Engineer: This site asks a binder to cover nonpolar side chains and tyrosine rings while also satisfying the hydroxyls and backbone groups among them, across a surface made of helices, strands and loops. The target is an archaeal Lrp/AsnC family transcriptional regulator, possibly a single domain of it.

The target sequence is: MGASEMAAADLNEFEIRLLKWLAASDFEEVPWSTKRAADAFKVNENEVYEALSALTVKVPHNIHIYYEDAAIRIVADDDI

The starting design, a 65-residue minibinder, is: SLERRYRELKLLKLNIAIAIDRIQNLIRDGEDSKEIRKLLKANEKAFKEAHKEHKEVDKAIRAAQ

Folding the sequences together gives this model.
Amino acid sequence: MGASEMAAADLNEFEIRLLKWLAASDFEEVPWSTKRAADAFKVNENEVYEALSALTVKVPHNIHIYYEDAAIRIVADDDI
Amino acid sequence: SLERRYRELKLLKLNIAIAIDRIQNLIRDGEDSKEIRKLLKANEKAFKEAHKEHKEVDKAIRAAQ
């Protein structure tokens, strides 16, 4: 396995699902909502925050966070 | 190291983004005051500063490769 595959192997199932959802979504153009993500995955908001934190630590080059037009924007790449 | 600082700054940006999200939810829910707006602006400034430093670190990493 390559180095990026080893980092991806450290992701749990929810973290992988969230990364893929972010990559398939247009959260660069649509403001991020932690509540919407929590509702979509049927988890609480703290679980979403923890998963985002884990993605930032485990695959920091696959997730990017911006603040534009008074809104959080998230760009993700699920090529892990 | 530069890579350590890169990861630290990305996590810092995430933590500030979480704070902004919570403050914006408070404003949306009717907790809109001068104090809350001041807190929002402080976090916006902190995010911009972290983002600027993060870009500089990323540029330095790329230049070293």

Analyst: The binder lays its first helix across the site, and its second helix sits beside a target strand. Every structure here is predicted, and every outcome is inferred from those structures rather than measured.

Engineer: The first step is F47L, in the binder's second helix. How does it fare?

Analyst: It is strongly disfavored by the calculation. Binder Phe47 rests against target Ile65, Tyr66 and Tyr67, whereas leucine reaches only Tyr67. Binder Arg7 also loses target Pro60. A broad ring probably spans this strand better than a smaller, branched side chain. Phe47 stays.

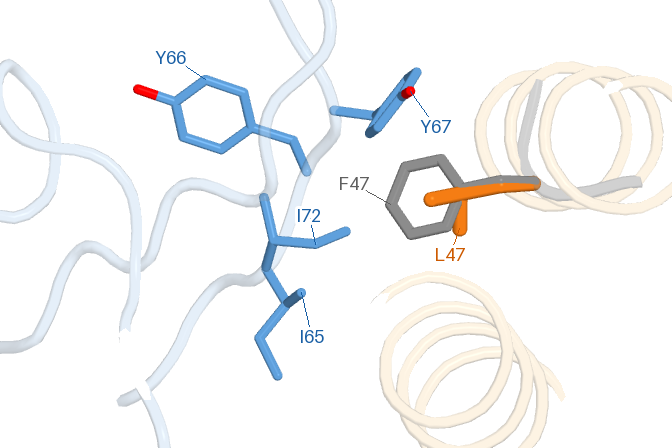
F47L near target Ile65, Tyr66 and Tyr67, with the old side chain gray, the new one orange and target residues blue. In every panel, a dashed line is a polar contact in that particular model; the text follows the consensus of the predictions, so the two can differ.

Engineer: What about D21E, in the first helix?

Analyst: The calculation favors it, making this the best design so far. Binder Asp21 hydrogen bonds to target Thr34 and Tyr49 but lies near the like charge of target Glu45. Glutamate gives up the Tyr49 bond, fits against target Ser33 and Thr34, and bonds to both the side chain and backbone of Thr34. Its extra methylene seems to carry the carboxylate to better partners, though contacts also change elsewhere.

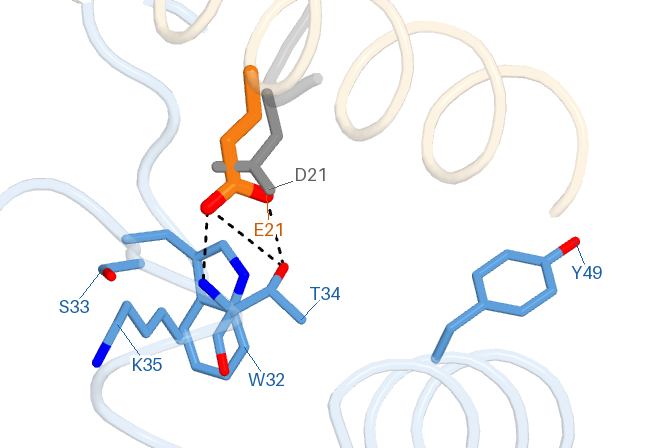
D21E beside target Ser33, Thr34 and Tyr49.

Engineer: With Glu21 carried forward, what does L14M do?

Analyst: The result is about level, so Leu14 remains. In the first helix, this leucine touches target Leu52, Ser53, Thr56 and Ile65, and methionine keeps all but Thr56. Either nonpolar side chain appears able to cover the patch.

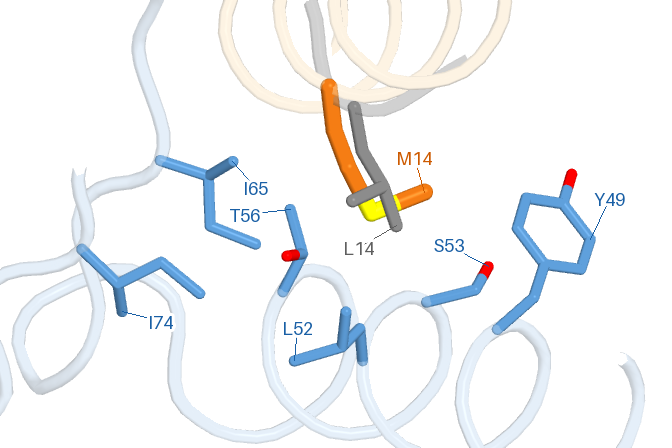
L14M among target Leu52, Ser53, Thr56 and Ile65.

Engineer: And Q24M, farther along that helix?

Analyst: The calculation has no real preference, and Gln24 is kept. The glutamine hydrogen bonds to target Tyr67 and the backbone of target Ala70, while methionine leans on the same residues. Nonpolar contact may make up for the lost bonds.

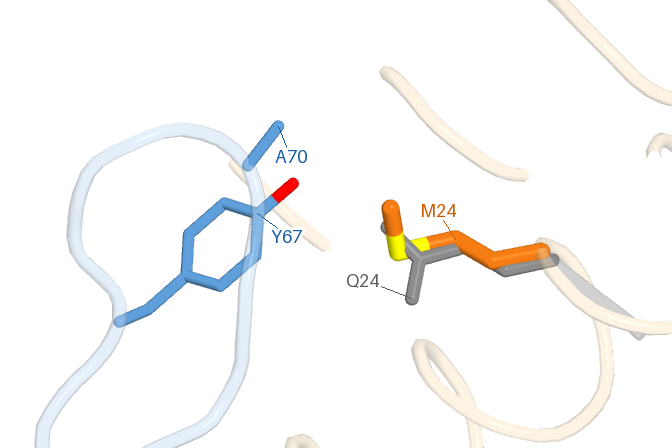
Q24M next to target Tyr67 and Ala70.

Engineer: How does I20R, one turn back, compare?

Analyst: It is disfavored by a wide margin. Binder Ile20 lies against target Tyr67 and Ile72. Arginine keeps both and bonds to the backbone of target Ala70, but binder Gln24 loses its bonds to Tyr67 and Ala70, and binder Glu44 loses its bond to Tyr67. Although binder Asn43 gains one to that tyrosine, the long, charged side chain probably disrupts more than it supplies.

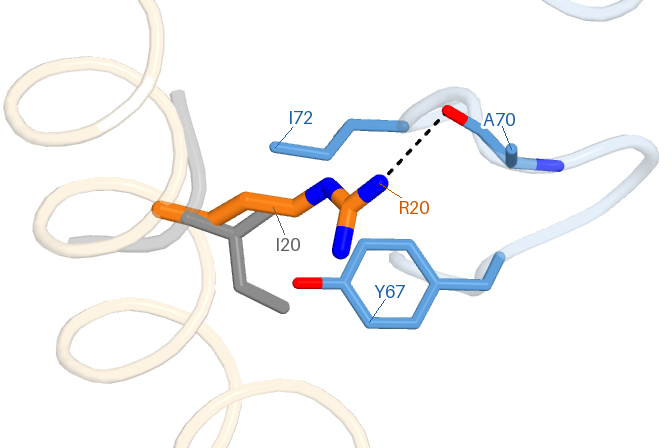
I20R with target Tyr67, Ala70 and Ile72.

Engineer: What happens with L14P?

Analyst: The calculation heavily disfavors it. Proline retains target Thr56 and Ile65 but loses Leu52 and Ser53. The binder shifts its pose, and its Tyr6 leaves target Pro60 and His61. Proline lacks the amide hydrogen that helical bonding needs, so it may distort the helix in a way that leucine and methionine do not.

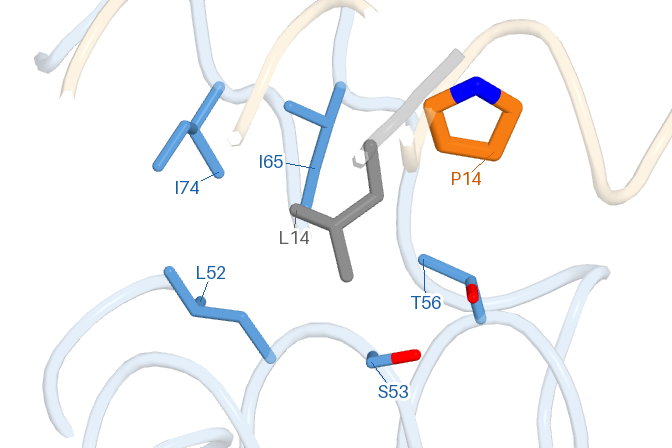
L14P facing target Leu52, Ser53, Thr56 and Ile65.

Engineer: Where does A17K, in the first helix, come out?

Analyst: It is strongly disfavored. Binder Ala17 sits against target Ile72, and with lysine the prediction finds no reliable placement for the binder. There are no new contacts to interpret, but a long, charged side chain may not fit here.

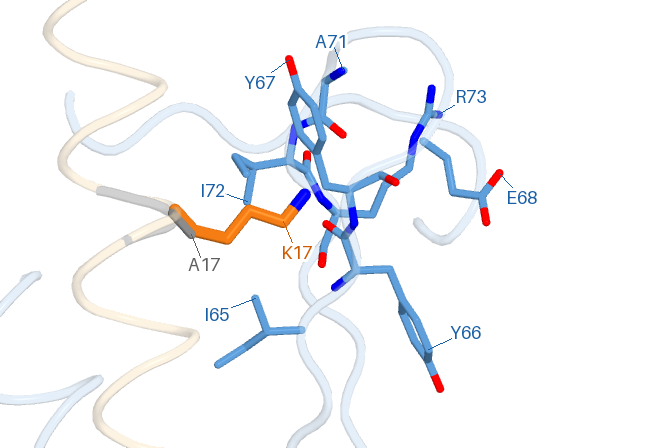
A17K laid onto the earlier design's pose, near target Ile65, Tyr67 and Ile72.

Engineer: And A17M at the same position?

Analyst: This too is sharply disfavored by the calculation. Methionine keeps alanine's contact with target Ile72 and adds target Trp32 and Ile65. However, binder Leu14 loses target Thr56, binder Asn15 its bond to target Tyr49, and binder Glu21 its contact with target Ser33. Even uncharged bulk seems to unsettle the neighbors.

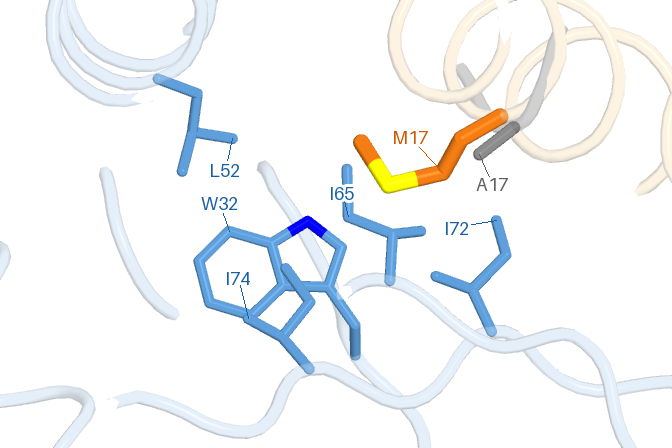
A17M among target Trp32, Ile65 and Ile72.

Engineer: What does A17R give?

Analyst: It is heavily disfavored, and Ala17 stays. As with lysine, no dependable complex emerges to compare with alanine's fit against target Ile72. All three replacements are much larger than alanine, which suggests that space is the shared problem.

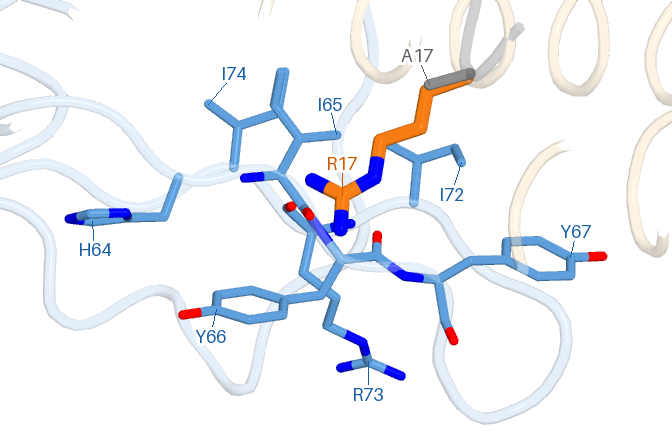
A17R laid onto the earlier design's pose, near target Ile65, Tyr66 and Ile72.

Engineer: This step is R7D, early in the first helix. What is its effect?

Analyst: The calculation strongly disfavors it. Binder Arg7 stretches over target Val57 and Pro60, while aspartate only grazes Pro60. Binder Leu11 also loses target Ser53, and binder Ile20 loses target Ile72. Arginine's long carbon chain probably provides packing that the short acid cannot.

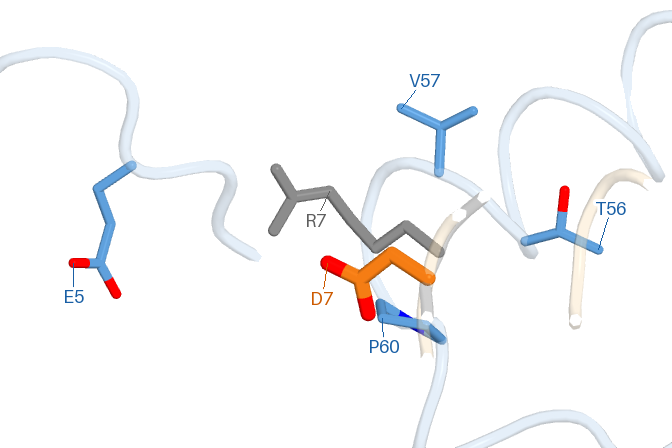
R7D beside target Val57 and Pro60.

Engineer: How about H51Q, in the second helix?

Analyst: It is neither favored nor disfavored, so His51 remains. The histidine touches target Tyr66, whereas glutamine just brushes target Ile65. That ring contact apparently contributes little.

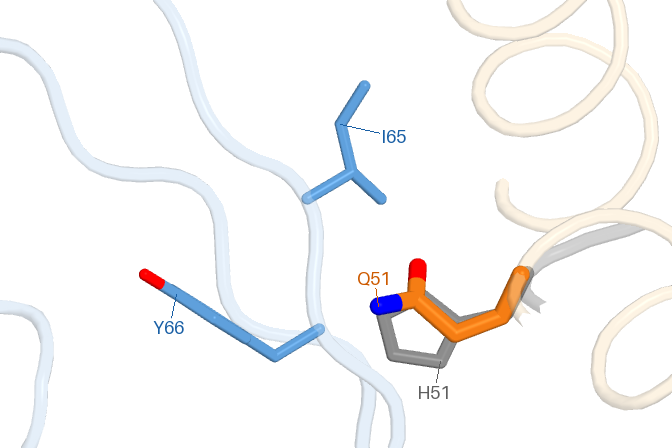
H51Q near target Ile65 and Tyr66.

Engineer: What comes of F47Y?

Analyst: This mutation is favored by the calculation and joins Glu21 in the best design so far. Tyrosine gives up phenylalanine's contact with target Ile65 but stays against target Tyr66 and Tyr67, adding a hydrogen bond to the Tyr67 backbone. Taken with the leucine result, this suggests that the position suits an aromatic ring, with a hydroxyl helping to satisfy the strand's backbone. The gain comes even though binder Tyr6 loses its bond to target His61.

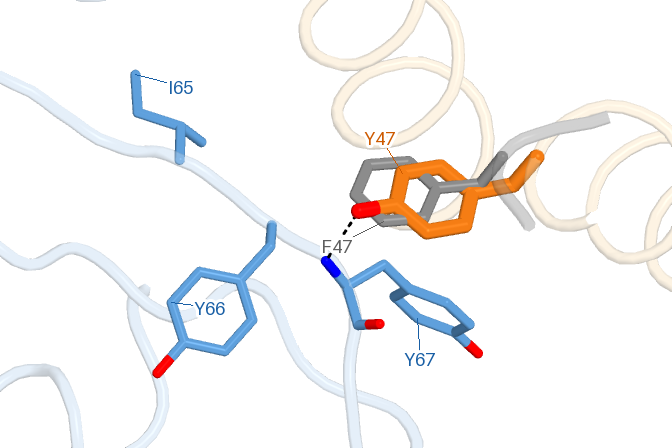
F47Y alongside target Ile65, Tyr66 and Tyr67.

Engineer: On that background, how does E44L in the second helix do?

Analyst: It comes out about even, and Glu44 is retained. The glutamate both touches target Tyr67 and hydrogen bonds to it, while leucine keeps only the packing. The bond looks dispensable so long as the ring stays covered.

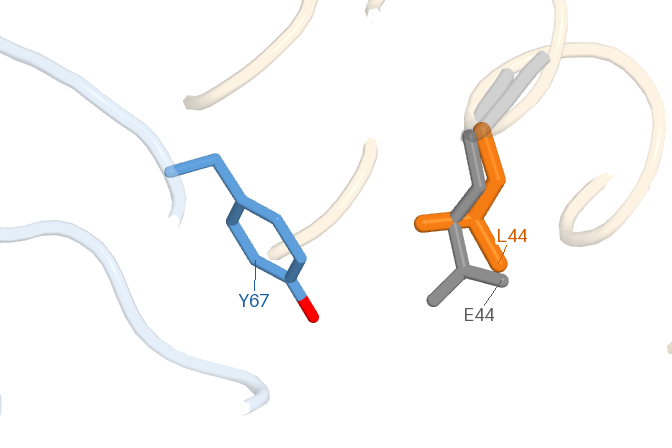
E44L next to target Tyr67.

Engineer: What does the calculation make of E21N?

Analyst: It disfavors the mutation by a large margin. Binder Glu21 nestles against target Thr34 and Ile72 and bonds to the side chain and backbone of Thr34. Asparagine still touches Ile72 but, like the original aspartate, bonds to target Thr34 and Tyr49 without reaching that backbone. Both shorter residues trail glutamate, so reach probably matters, and losing the charge may add to the cost. Glu21 stays.

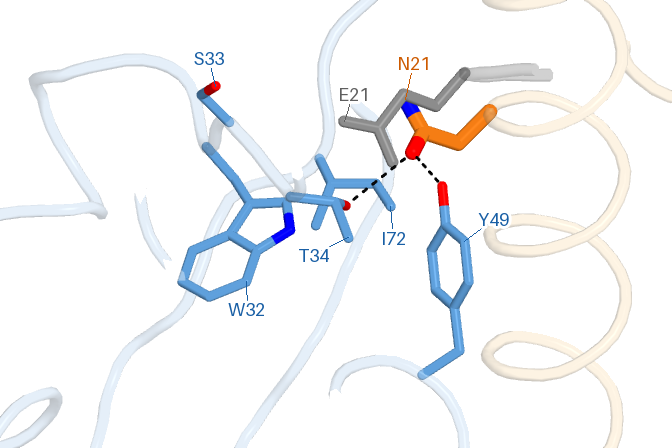
E21N with target Thr34, Tyr49 and Ile72.

Engineer: And K38A, in the second helix?

Analyst: The outcome is essentially unchanged, and Lys38 is kept. Neither lysine nor alanine makes lasting contact with the target, which is probably why the choice matters so little.

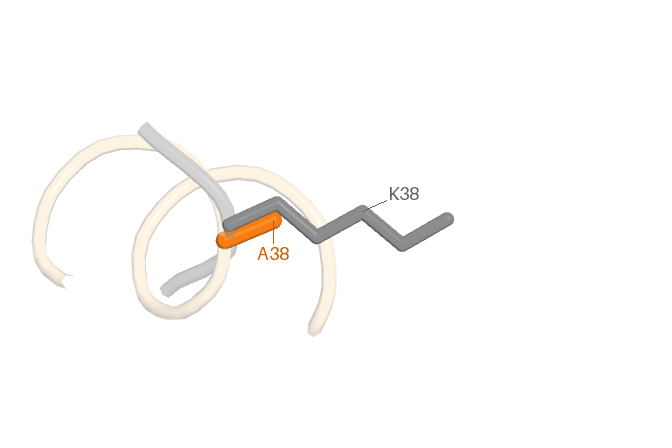
K38A, with no target residue close enough to be drawn.

Engineer: How does K10L, in the first helix, compare?

Analyst: The calculation rates it about equal, so it is not carried forward. Binder Lys10 lies along target Thr56 and Pro60, hydrogen bonding to target His64 and the backbones of target Pro60 and Ile63. Leucine loses those bonds but keeps the packing and adds target Ile65, while binder Lys13 gains a bond to the Ile65 backbone. These gains may offset the losses.

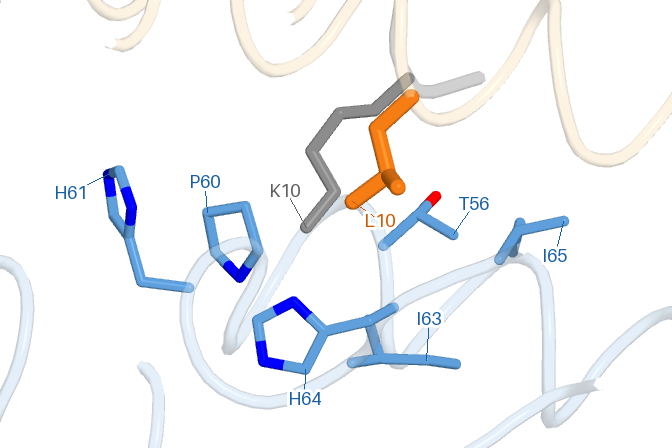
K10L among target Thr56, Pro60, Ile63, His64 and Ile65.

Engineer: Which design is best overall?

Analyst: The one carrying D21E and F47Y. The calculation strongly favors it over the start, and its interface is predicted with confidence.

Its sequence is: SLERRYRELKLLKLNIAIAIERIQNLIRDGEDSKEIRKLLKANEKAYKEAHKEHKEVDKAIRAAQ

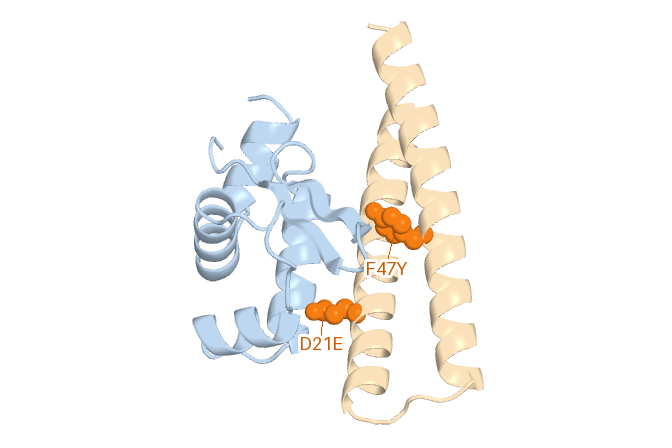
The whole final complex, with the target pale blue, the binder pale orange, and the changed side chains, Glu21 and Tyr47, as orange spheres.

Engineer: What does this target want from a binder, then?

Analyst: The predictions favor side chains that pack against the target while reaching its backbone: glutamate at binder position 21 for target Thr34, and tyrosine at binder position 47 for target Tyr66 and Tyr67. Along the binder's first helix, they favor a small alanine at 17 against target Ile72, leucine or methionine at 14 over target Leu52 and Ile65, a nonpolar isoleucine at 20 by target Tyr67, and a long arginine at 7 over target Pro60.

Binder positions 10, 24 and 44 can each trade hydrogen bonds for nonpolar contact with little predicted change, although those swaps are only compared singly. Positions 38 and 51 also tolerate their replacements. The predictions argue against bulk at 17, proline at 14, arginine at 20, aspartate at 7, a shorter side chain at 21, and giving up the aromatic ring at 47.